The target is a Myb-like domain-containing protein from Pentapetalae.

Target sequence: MASMSSHGSGTWTVTQNKAFEKALAVYDQDTPDRWLNVAKAVGGKTAEEVKRHYALLVEDVKFIESGQVPFPYRTSGGGNQG

Starting nanobody, numbered sequentially along the chain: EVQLVESGGGVVQPGGSLRLSCAASGFTFGDYYMYWYRQAAGIERELIASITLVGRTAYVDSVKGRFTISRDNSENTMYLQMNSLRAEDTGLYYCAAGPPNNLRARDLDYKYWGQGTLVTVSS

Modelled complex:
């Protein structure tokens, strides 16, 4: 059983996220090697990690489109706790 | 210092168009996910559009097909083209910048917000 994944969600750099999004435009077919190719383009992530990252992206788009994104009343940018 | 400054708001008739701008300074604009929110009187501020580092967009259904978010990283500016405006689009429009390593809108911890620009749609 998978725990909360430690490799995909909290540790993506800006460079990796840019590479990920560019790779999705290139590898846009659901071929058997799609996620391996995306992972090679990203660097520092496995095929499983990039596939999971994609699933989160798809869910995020659906959540935005539904109009249910909550306003973040306690933004950490507000700075009380530092 | 970090600043996000919205402009382009105004008064328009139903069916009209406006183009909002969000000028950014004090951070590496191309490294941030960017967002438009709006707030009508008496209502919580709501996310209406997002754009990623590479220009991938998402919209709430109520504005999809009418609003277009875009960004020009060379000018450190994000835009919202609003067409076919309706009275319900009236509100204060804010831009926001989110952490570059987080894709989840429901989990976003927005670091920077603008002061807002007012859009009034009335006859």
């Amino acid at each position: 059983m998978a725990s909360m994944s430690s490799h995909g969600s909290g540790t993506w750099t800006v460079t990796q996220n840019k590479a990920f999004e560019k790779a999705l435009a290139v590898y846009d077919q659901d071929t058997p090697d799609r996620w391996l190719n995306v992972a090679k383009a990203v660097g520092g992530k496995t095929a499983e990690e990039v596939k999971r990252h994609y699933a989160l992206l798809v869910e995020d788009v659906k959540f935005i489109e539904s109009g249910q994104v909550p306003f973040p009343y306690r933004t950490s940018g507000g700075g009380n706790q530092g | 210092e970090v600043q996000l400054v919205e402009s382009g708001g105004g008064v328009v008739q139903p069916g009209g168009s406006l183009r909002l701008s969000c000028a950014a300074s004090g951070f590496t604009f191309g490294d941030y996910y960017m967002y438009w929110y709006r707030q009508a009187a008496g209502i919580e501020r709501e996310l209406i559009a997002s754009i990623t580092l590479v220009g991938r967009t998402a919209y709430v259904d109520s504005v999809k097909g009418r609003f277009t978010i875009s960004r020009d990283n060379s000018e450190n500016t994000m835009y919202l083209q609003m067409n076919s405006l309706r009275a319900e689009d009236t509100g204060l429009y804010y831009c926001a910048a989110g952490p570059p390593n987080n894709l989840r809108a429901r989990d976003l911890d927005y670091k920077y917000w603008g002061q807002g620009t007012l859009v009034t749609v009335s006859s």

All structures and binding effects here are predictions from modelled interfaces, not measurements.

## Trial 1: N101->L

N101->L, in CDR3, is expected to leave affinity about the same. The asparagine only grazes target N17, and the leucine only grazes target D60. Neither side chain is much engaged, which may explain why trading polar for hydrophobic matters little, even with a new backbone hydrogen bond between binder V54 and target E21. The starting design remains the baseline.

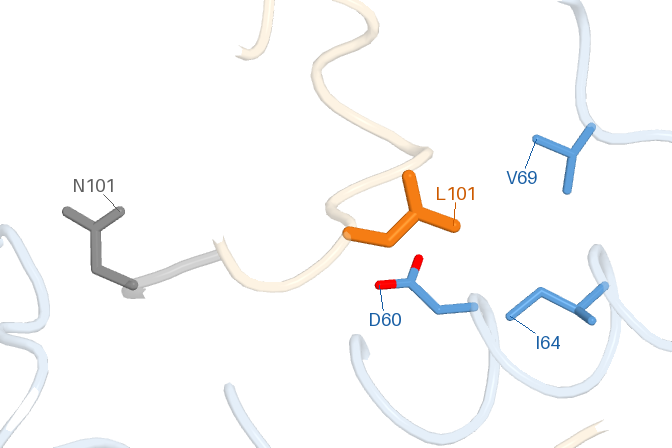
N101->L near target D60, I64 and V69, with the old binder laid onto the new pose, the old side chain gray, the new one orange and target residues blue. Each close-up shows one of several predicted models, with close polar atoms joined by dashes; only those that persist from model to model count as bonds in the text.

## Trial 2: Y110->F

For Y110->F, in CDR3, predicted affinity is essentially unchanged. Both rings rest against target P72, so the tyrosine hydroxyl appears to add little to this contact. The baseline keeps Y110.

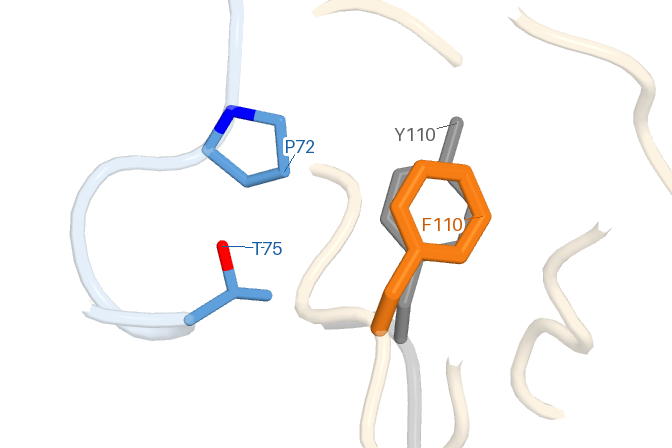
Y110->F beside target P72 and T75.

## Trial 3: L108->K

The CDR3 change L108->K is expected to reduce affinity. Leucine makes only marginal contact with target P72, and the lysine variant cannot be placed reliably on the target. So faint a contact does not explain the loss. L108 stays.

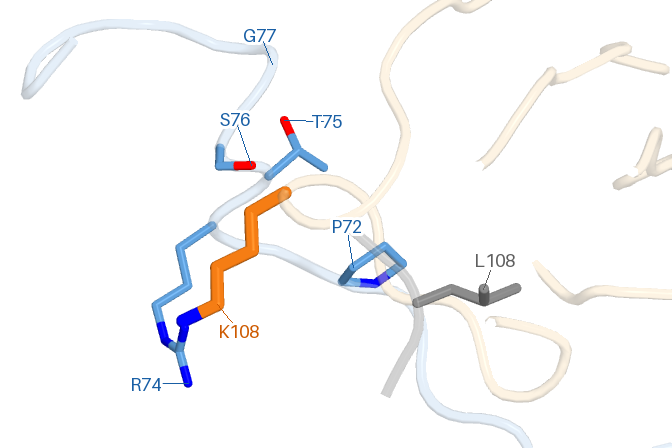
L108->K laid onto the earlier pose, near target P72, R74 and S76.

## Trial 4: R56->Y

R56->Y, in CDR2, is expected to enhance affinity. Arginine forms a salt bridge with target E21, whereas tyrosine lies against E21 and hydrogen-bonds to the target backbone at E21 and A25. A ring with a polar tip may fit this helix surface better than a flexible charged chain.

Binder V54 also gains a backbone hydrogen bond to E21, while binder T52 loses its packing there and binder D61 loses its backbone bond to target E65. Y56 enters the baseline.

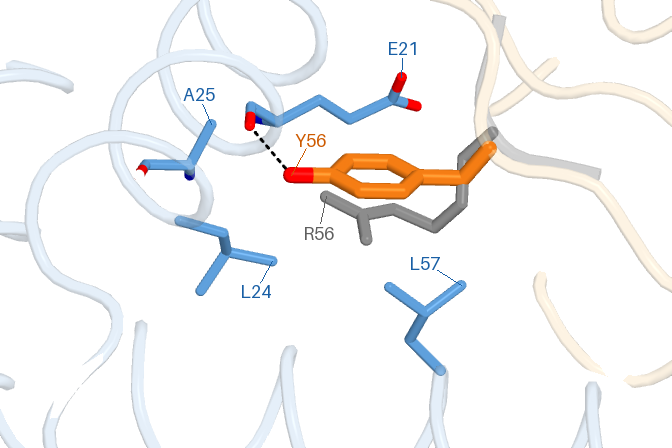
R56->Y beside target E21, L24, A25 and L57.

## Trial 5: D109->Q

No real shift in affinity is expected from D109->Q in CDR3. The aspartate has no consistent target partner in this baseline, and glutamine merely brushes target S76, suggesting a peripheral position. Binder framework residue E44 stops packing against target Y73, at no evident cost. The change is not kept.

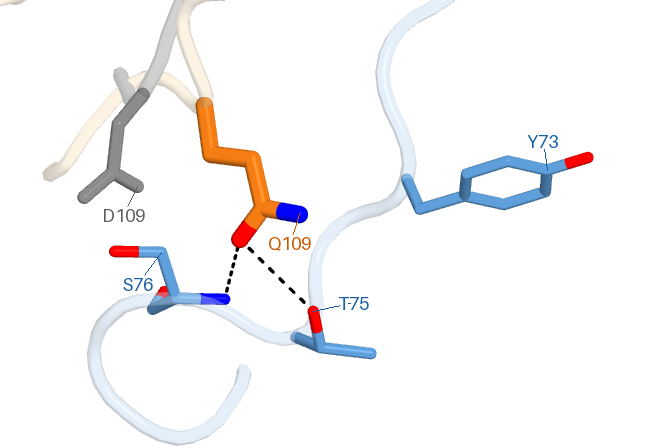
D109->Q near target Y73, T75 and S76.

## Trial 6: P100->L

With P100->L in CDR3, affinity is expected to fall. Proline sits against target N17, while the leucine variant has no dependable binding pose. Proline restricts backbone motion, so it may hold the loop in a shape that meets this helix. The baseline retains it.

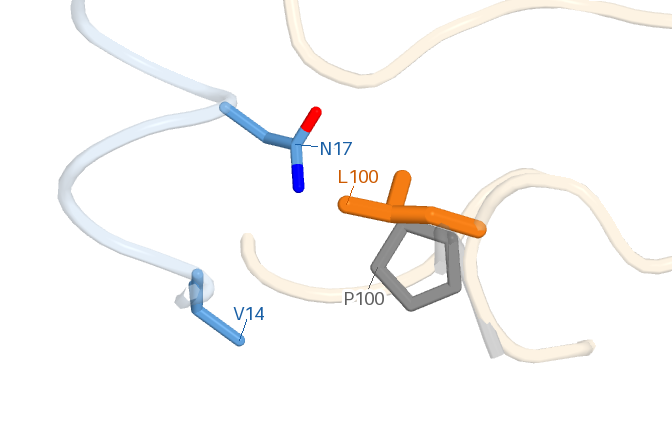
P100->L beside target V14 and N17.

## Trial 7: V54->E

The CDR2 change V54->E is expected to enhance affinity. Glutamate preserves valine's packing against target E21 and K22 and its backbone hydrogen bond to E21, and it also reaches target K18. An acidic group plausibly suits these lysines, a helical turn apart, although no salt bridge is modelled. Elsewhere, binder N101 gains a hydrogen bond to target N17. E54 is carried forward.

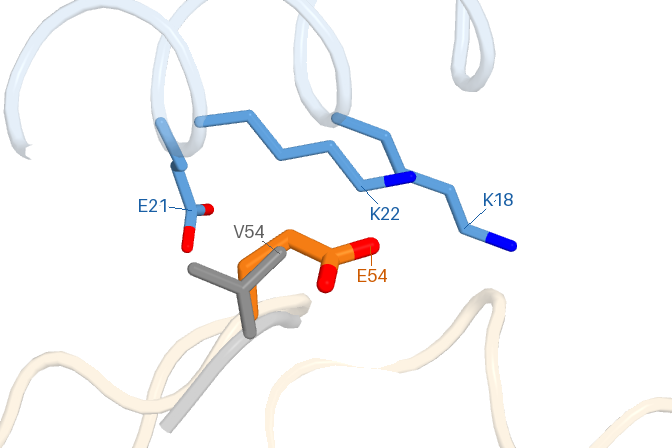
V54->E beside target K18, E21 and K22.

## Trial 8: D31->Y + T52->H + E54->K

Together, D31->Y + T52->H + E54->K, spanning CDR1 and CDR2, are expected to reduce affinity sharply. In the baseline, D31 touches target V14 and forms a salt bridge with target K18, T52 hydrogen-bonds to target E21, and E54 lies along K18, E21 and K22. The variant cannot be positioned with confidence. Removing acids and adding a lysine beside target lysines could be unfavorable, but the trial isolates no single cause. None of the changes is kept.

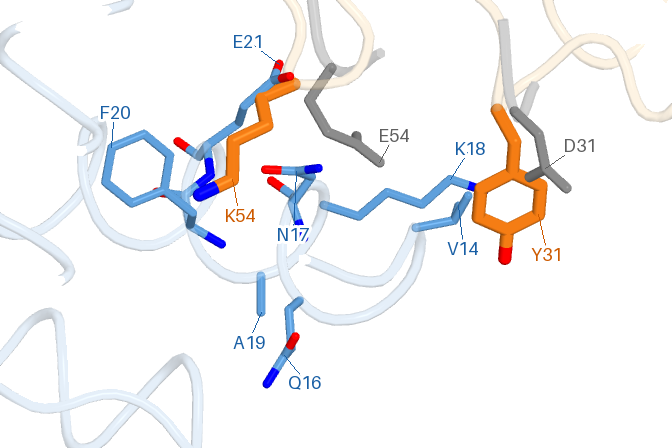
E54->K and D31->Y laid onto the earlier pose, near target V14, N17, K18 and E21.

## Trial 9: G30->D

G30->D, in CDR1, is expected to reduce affinity. Glycine scarcely meets target K18, and aspartate forms a salt bridge with it. However, binder N101 loses its hydrogen bonds to target N17 and the backbone of target W12. Those losses, or the loss of glycine's backbone freedom, may outweigh a bridge to a lysine that binder D31 already engages. G30 stays.

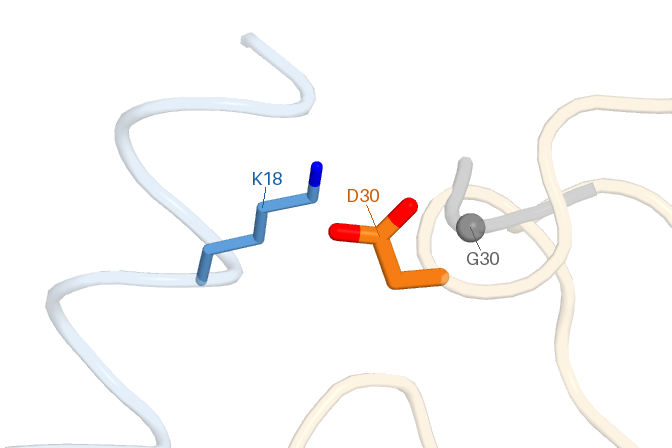
G30->D beside target K18.

## Trial 10: D31->L

A large reduction in affinity is expected from D31->L in CDR1. Aspartate rests against target V14 and pairs with target K18, and with leucine no reliable pose emerges. Leucine could in principle suit V14 but cannot form the salt bridge, which suggests that the charge is what matters. The baseline keeps D31.

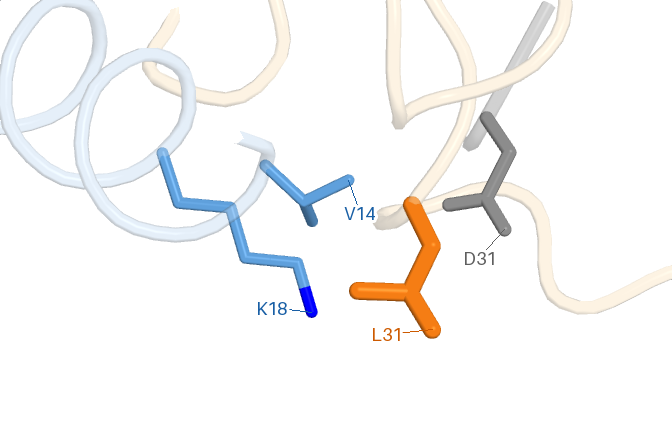
D31->L beside target V14 and K18.

## Trial 11: N102->P + R104->N + R106->W

The CDR3 combination N102->P + R104->N + R106->W is expected to enhance affinity. N102 has no lasting target contact, whereas proline nestles against target H53, L56 and L57. R104 has a salt bridge and a backbone hydrogen bond to target D60, and asparagine gives up both. R106 leans on target F63, while tryptophan spreads across target D60, F63, I64, V69, P70 and Y73.

The pose shifts. In the binder framework, Y37 and R45 leave target F71, L47 leaves target V69, and D61 gains packing and a backbone hydrogen bond with target E65, bringing like charges close. Broader coverage of a largely hydrophobic surface probably outweighs the losses, though no change can be credited alone. All three join the baseline.

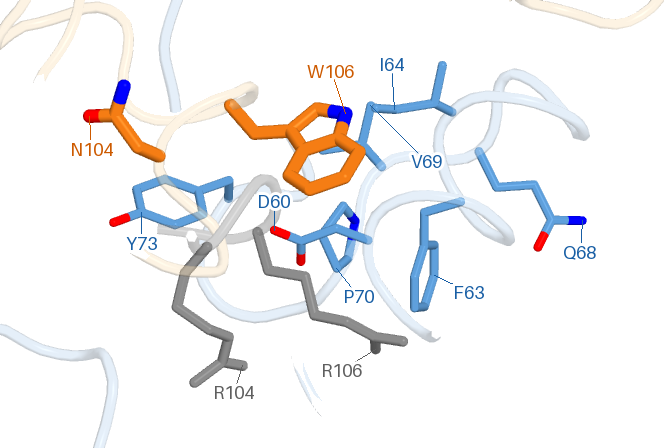
R106->W and R104->N near target D60, F63, I64, V69 and Y73, with the old binder laid onto the new pose.

## Trial 12: Y33->K + S50->D + L53->F

Y33->K + S50->D + L53->F, across CDR1 and CDR2, is expected to reduce affinity greatly. In the baseline, Y33 lightly contacts target E21 and L57, and S50 skims target I64. L53 fits against target N17 and K18, with a backbone hydrogen bond to E21. The variant yields no trustworthy pose, so this trial cannot separate the new charges from the added bulk. The baseline stands.

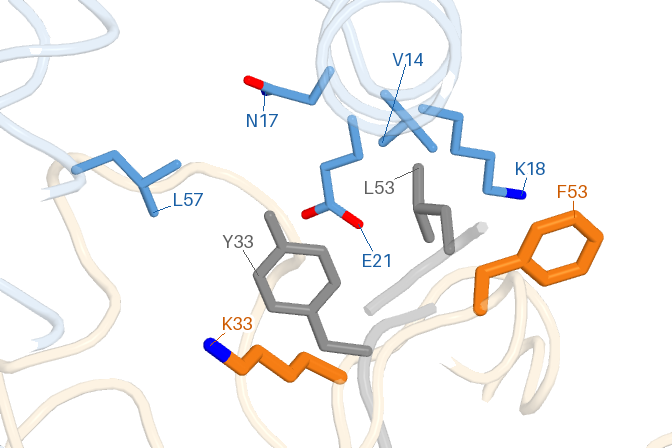
L53->F and Y33->K near target N17, K18, E21 and L57.

## Trial 13: S50->D

On its own, S50->D in CDR2 is expected to reduce affinity severely. Serine only just reaches target I64, yet with aspartate the binder has no well-defined placement. A likely reason is the cost of burying a charge beside a hydrophobic side chain. This change could be enough to account for the previous trial's result, and it is dropped.

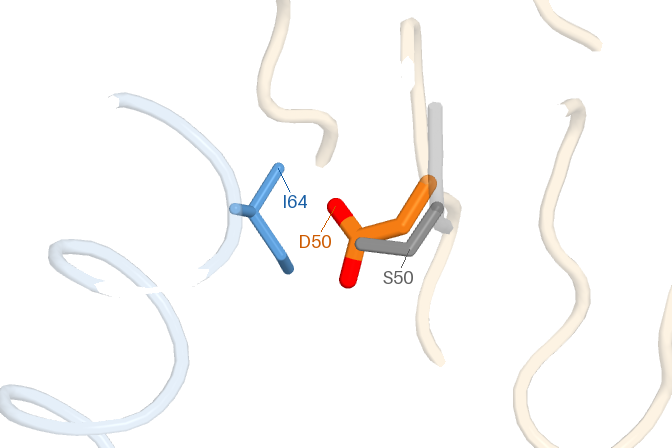
S50->D beside target I64.

## Trial 14: E54->I

Predicted affinity drops steeply with E54->I in CDR2. Isoleucine retains glutamate's backbone hydrogen bond to target E21 and its packing against target E21 and K22. The neighbors rearrange, however: binder Y56 loses its hydrogen bond and packing at E21, while binder Y33 gains a hydrogen bond and binder L53 gains packing there. Binder D61 also no longer holds its charge close to target E65.

The cost may come from unsettling Y56 and removing an acid near target lysines. That fits the earlier preference for glutamate over valine, another branched hydrophobic residue. E54 stays.

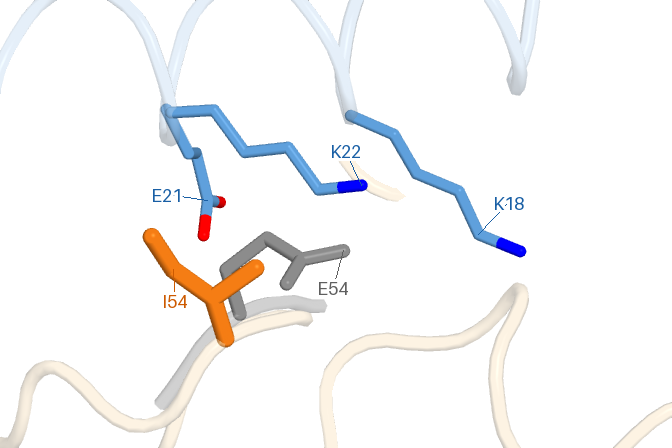
E54->I beside target K18, E21 and K22.

## Trial 15: L53->F

Taken alone, L53->F in CDR2 is expected to reduce affinity substantially. Phenylalanine still meets target N17 and K18, but it presses against target E21 in place of leucine's backbone hydrogen bond. Binder G30 gains a backbone hydrogen bond to K18, and binder Y33 gains a hydrogen bond to E21. The larger ring may disturb the loop's fit, though the contacts do not explain so large a loss. L53 is retained.

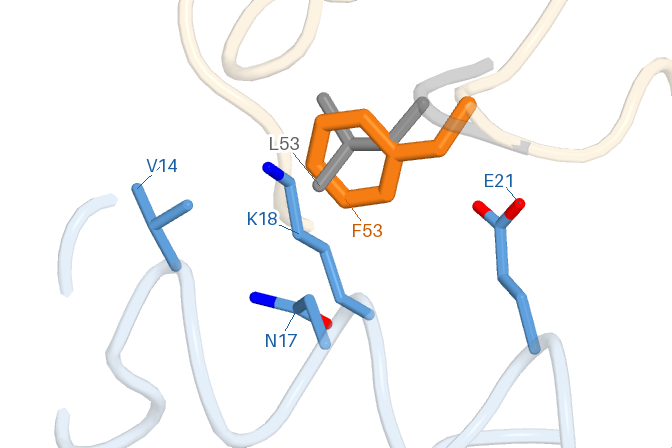
L53->F beside target V14, N17, K18 and E21.

## Trial 16: E54->G + Y56->L + P100->V

For E54->G + Y56->L + P100->V, in CDR2 and CDR3, much lower affinity is expected. In the baseline, E54 engages target E21 and K22, Y56 bonds to the target backbone at E21 and A25, and P100 meets target N17 through packing and a backbone hydrogen bond. No convincing pose is found for the variant. It lacks the acid, the aromatic hydroxyl and the proline's rigidity, and any of these could matter. The baseline is unchanged.

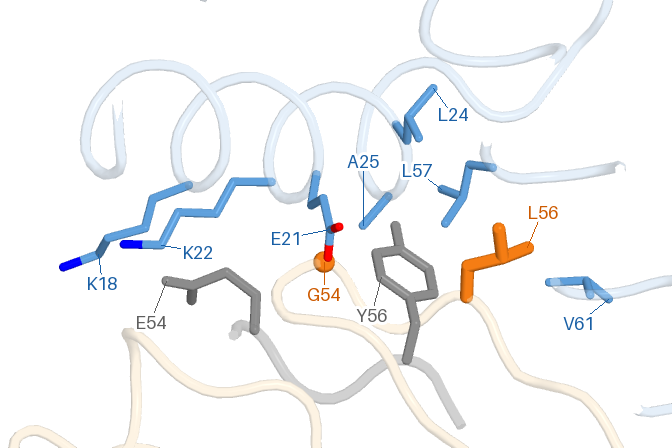
E54->G and Y56->L near target K18, E21, K22 and A25.

## The resulting design

The best design carries V54->E + R56->Y + N102->P + R104->N + R106->W, and its predicted affinity is far higher than the starting design's. Its interface is modelled with confidence.

Final sequence: EVQLVESGGGVVQPGGSLRLSCAASGFTFGDYYMYWYRQAAGIERELIASITLEGYTAYVDSVKGRFTISRDNSENTMYLQMNSLRAEDTGLYYCAAGPPNPLNAWDLDYKYWGQGTLVTVSS

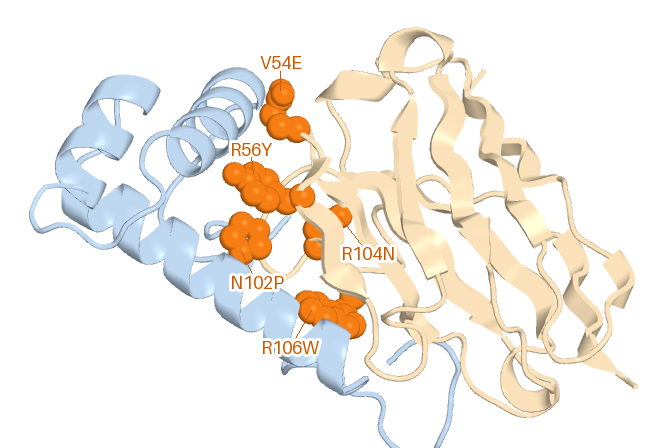
The whole final complex, with the target pale blue, the binder pale orange and the side chains that differ from the start as orange spheres.

## What the target asks of a binder

Along the target helix from V14 to A25, the predictions favor acids at binder positions 31 and 54, near target K18 and K22. Around target E21 they favor binder L53 over phenylalanine and Y56 over arginine, with T52 supplying a hydrogen bond. Proline is preferred at binder position 100, against target N17.

On the target surface from H53 to Y73, they favor hydrophobic rings, supplied by binder P102 and W106, which are tested only together with N104. The binder framework contributes too: L47 and A58 meet target I64, and K64 pairs with target E65.

The predictions argue against replacing the acids at binder positions 31 and 54 with hydrophobic residues, and against aspartate at 30 or 50 or lysine at 108. Neither an added salt bridge nor a lightly contacting position makes a change safe, so each is best judged by what happens across the whole modelled interface.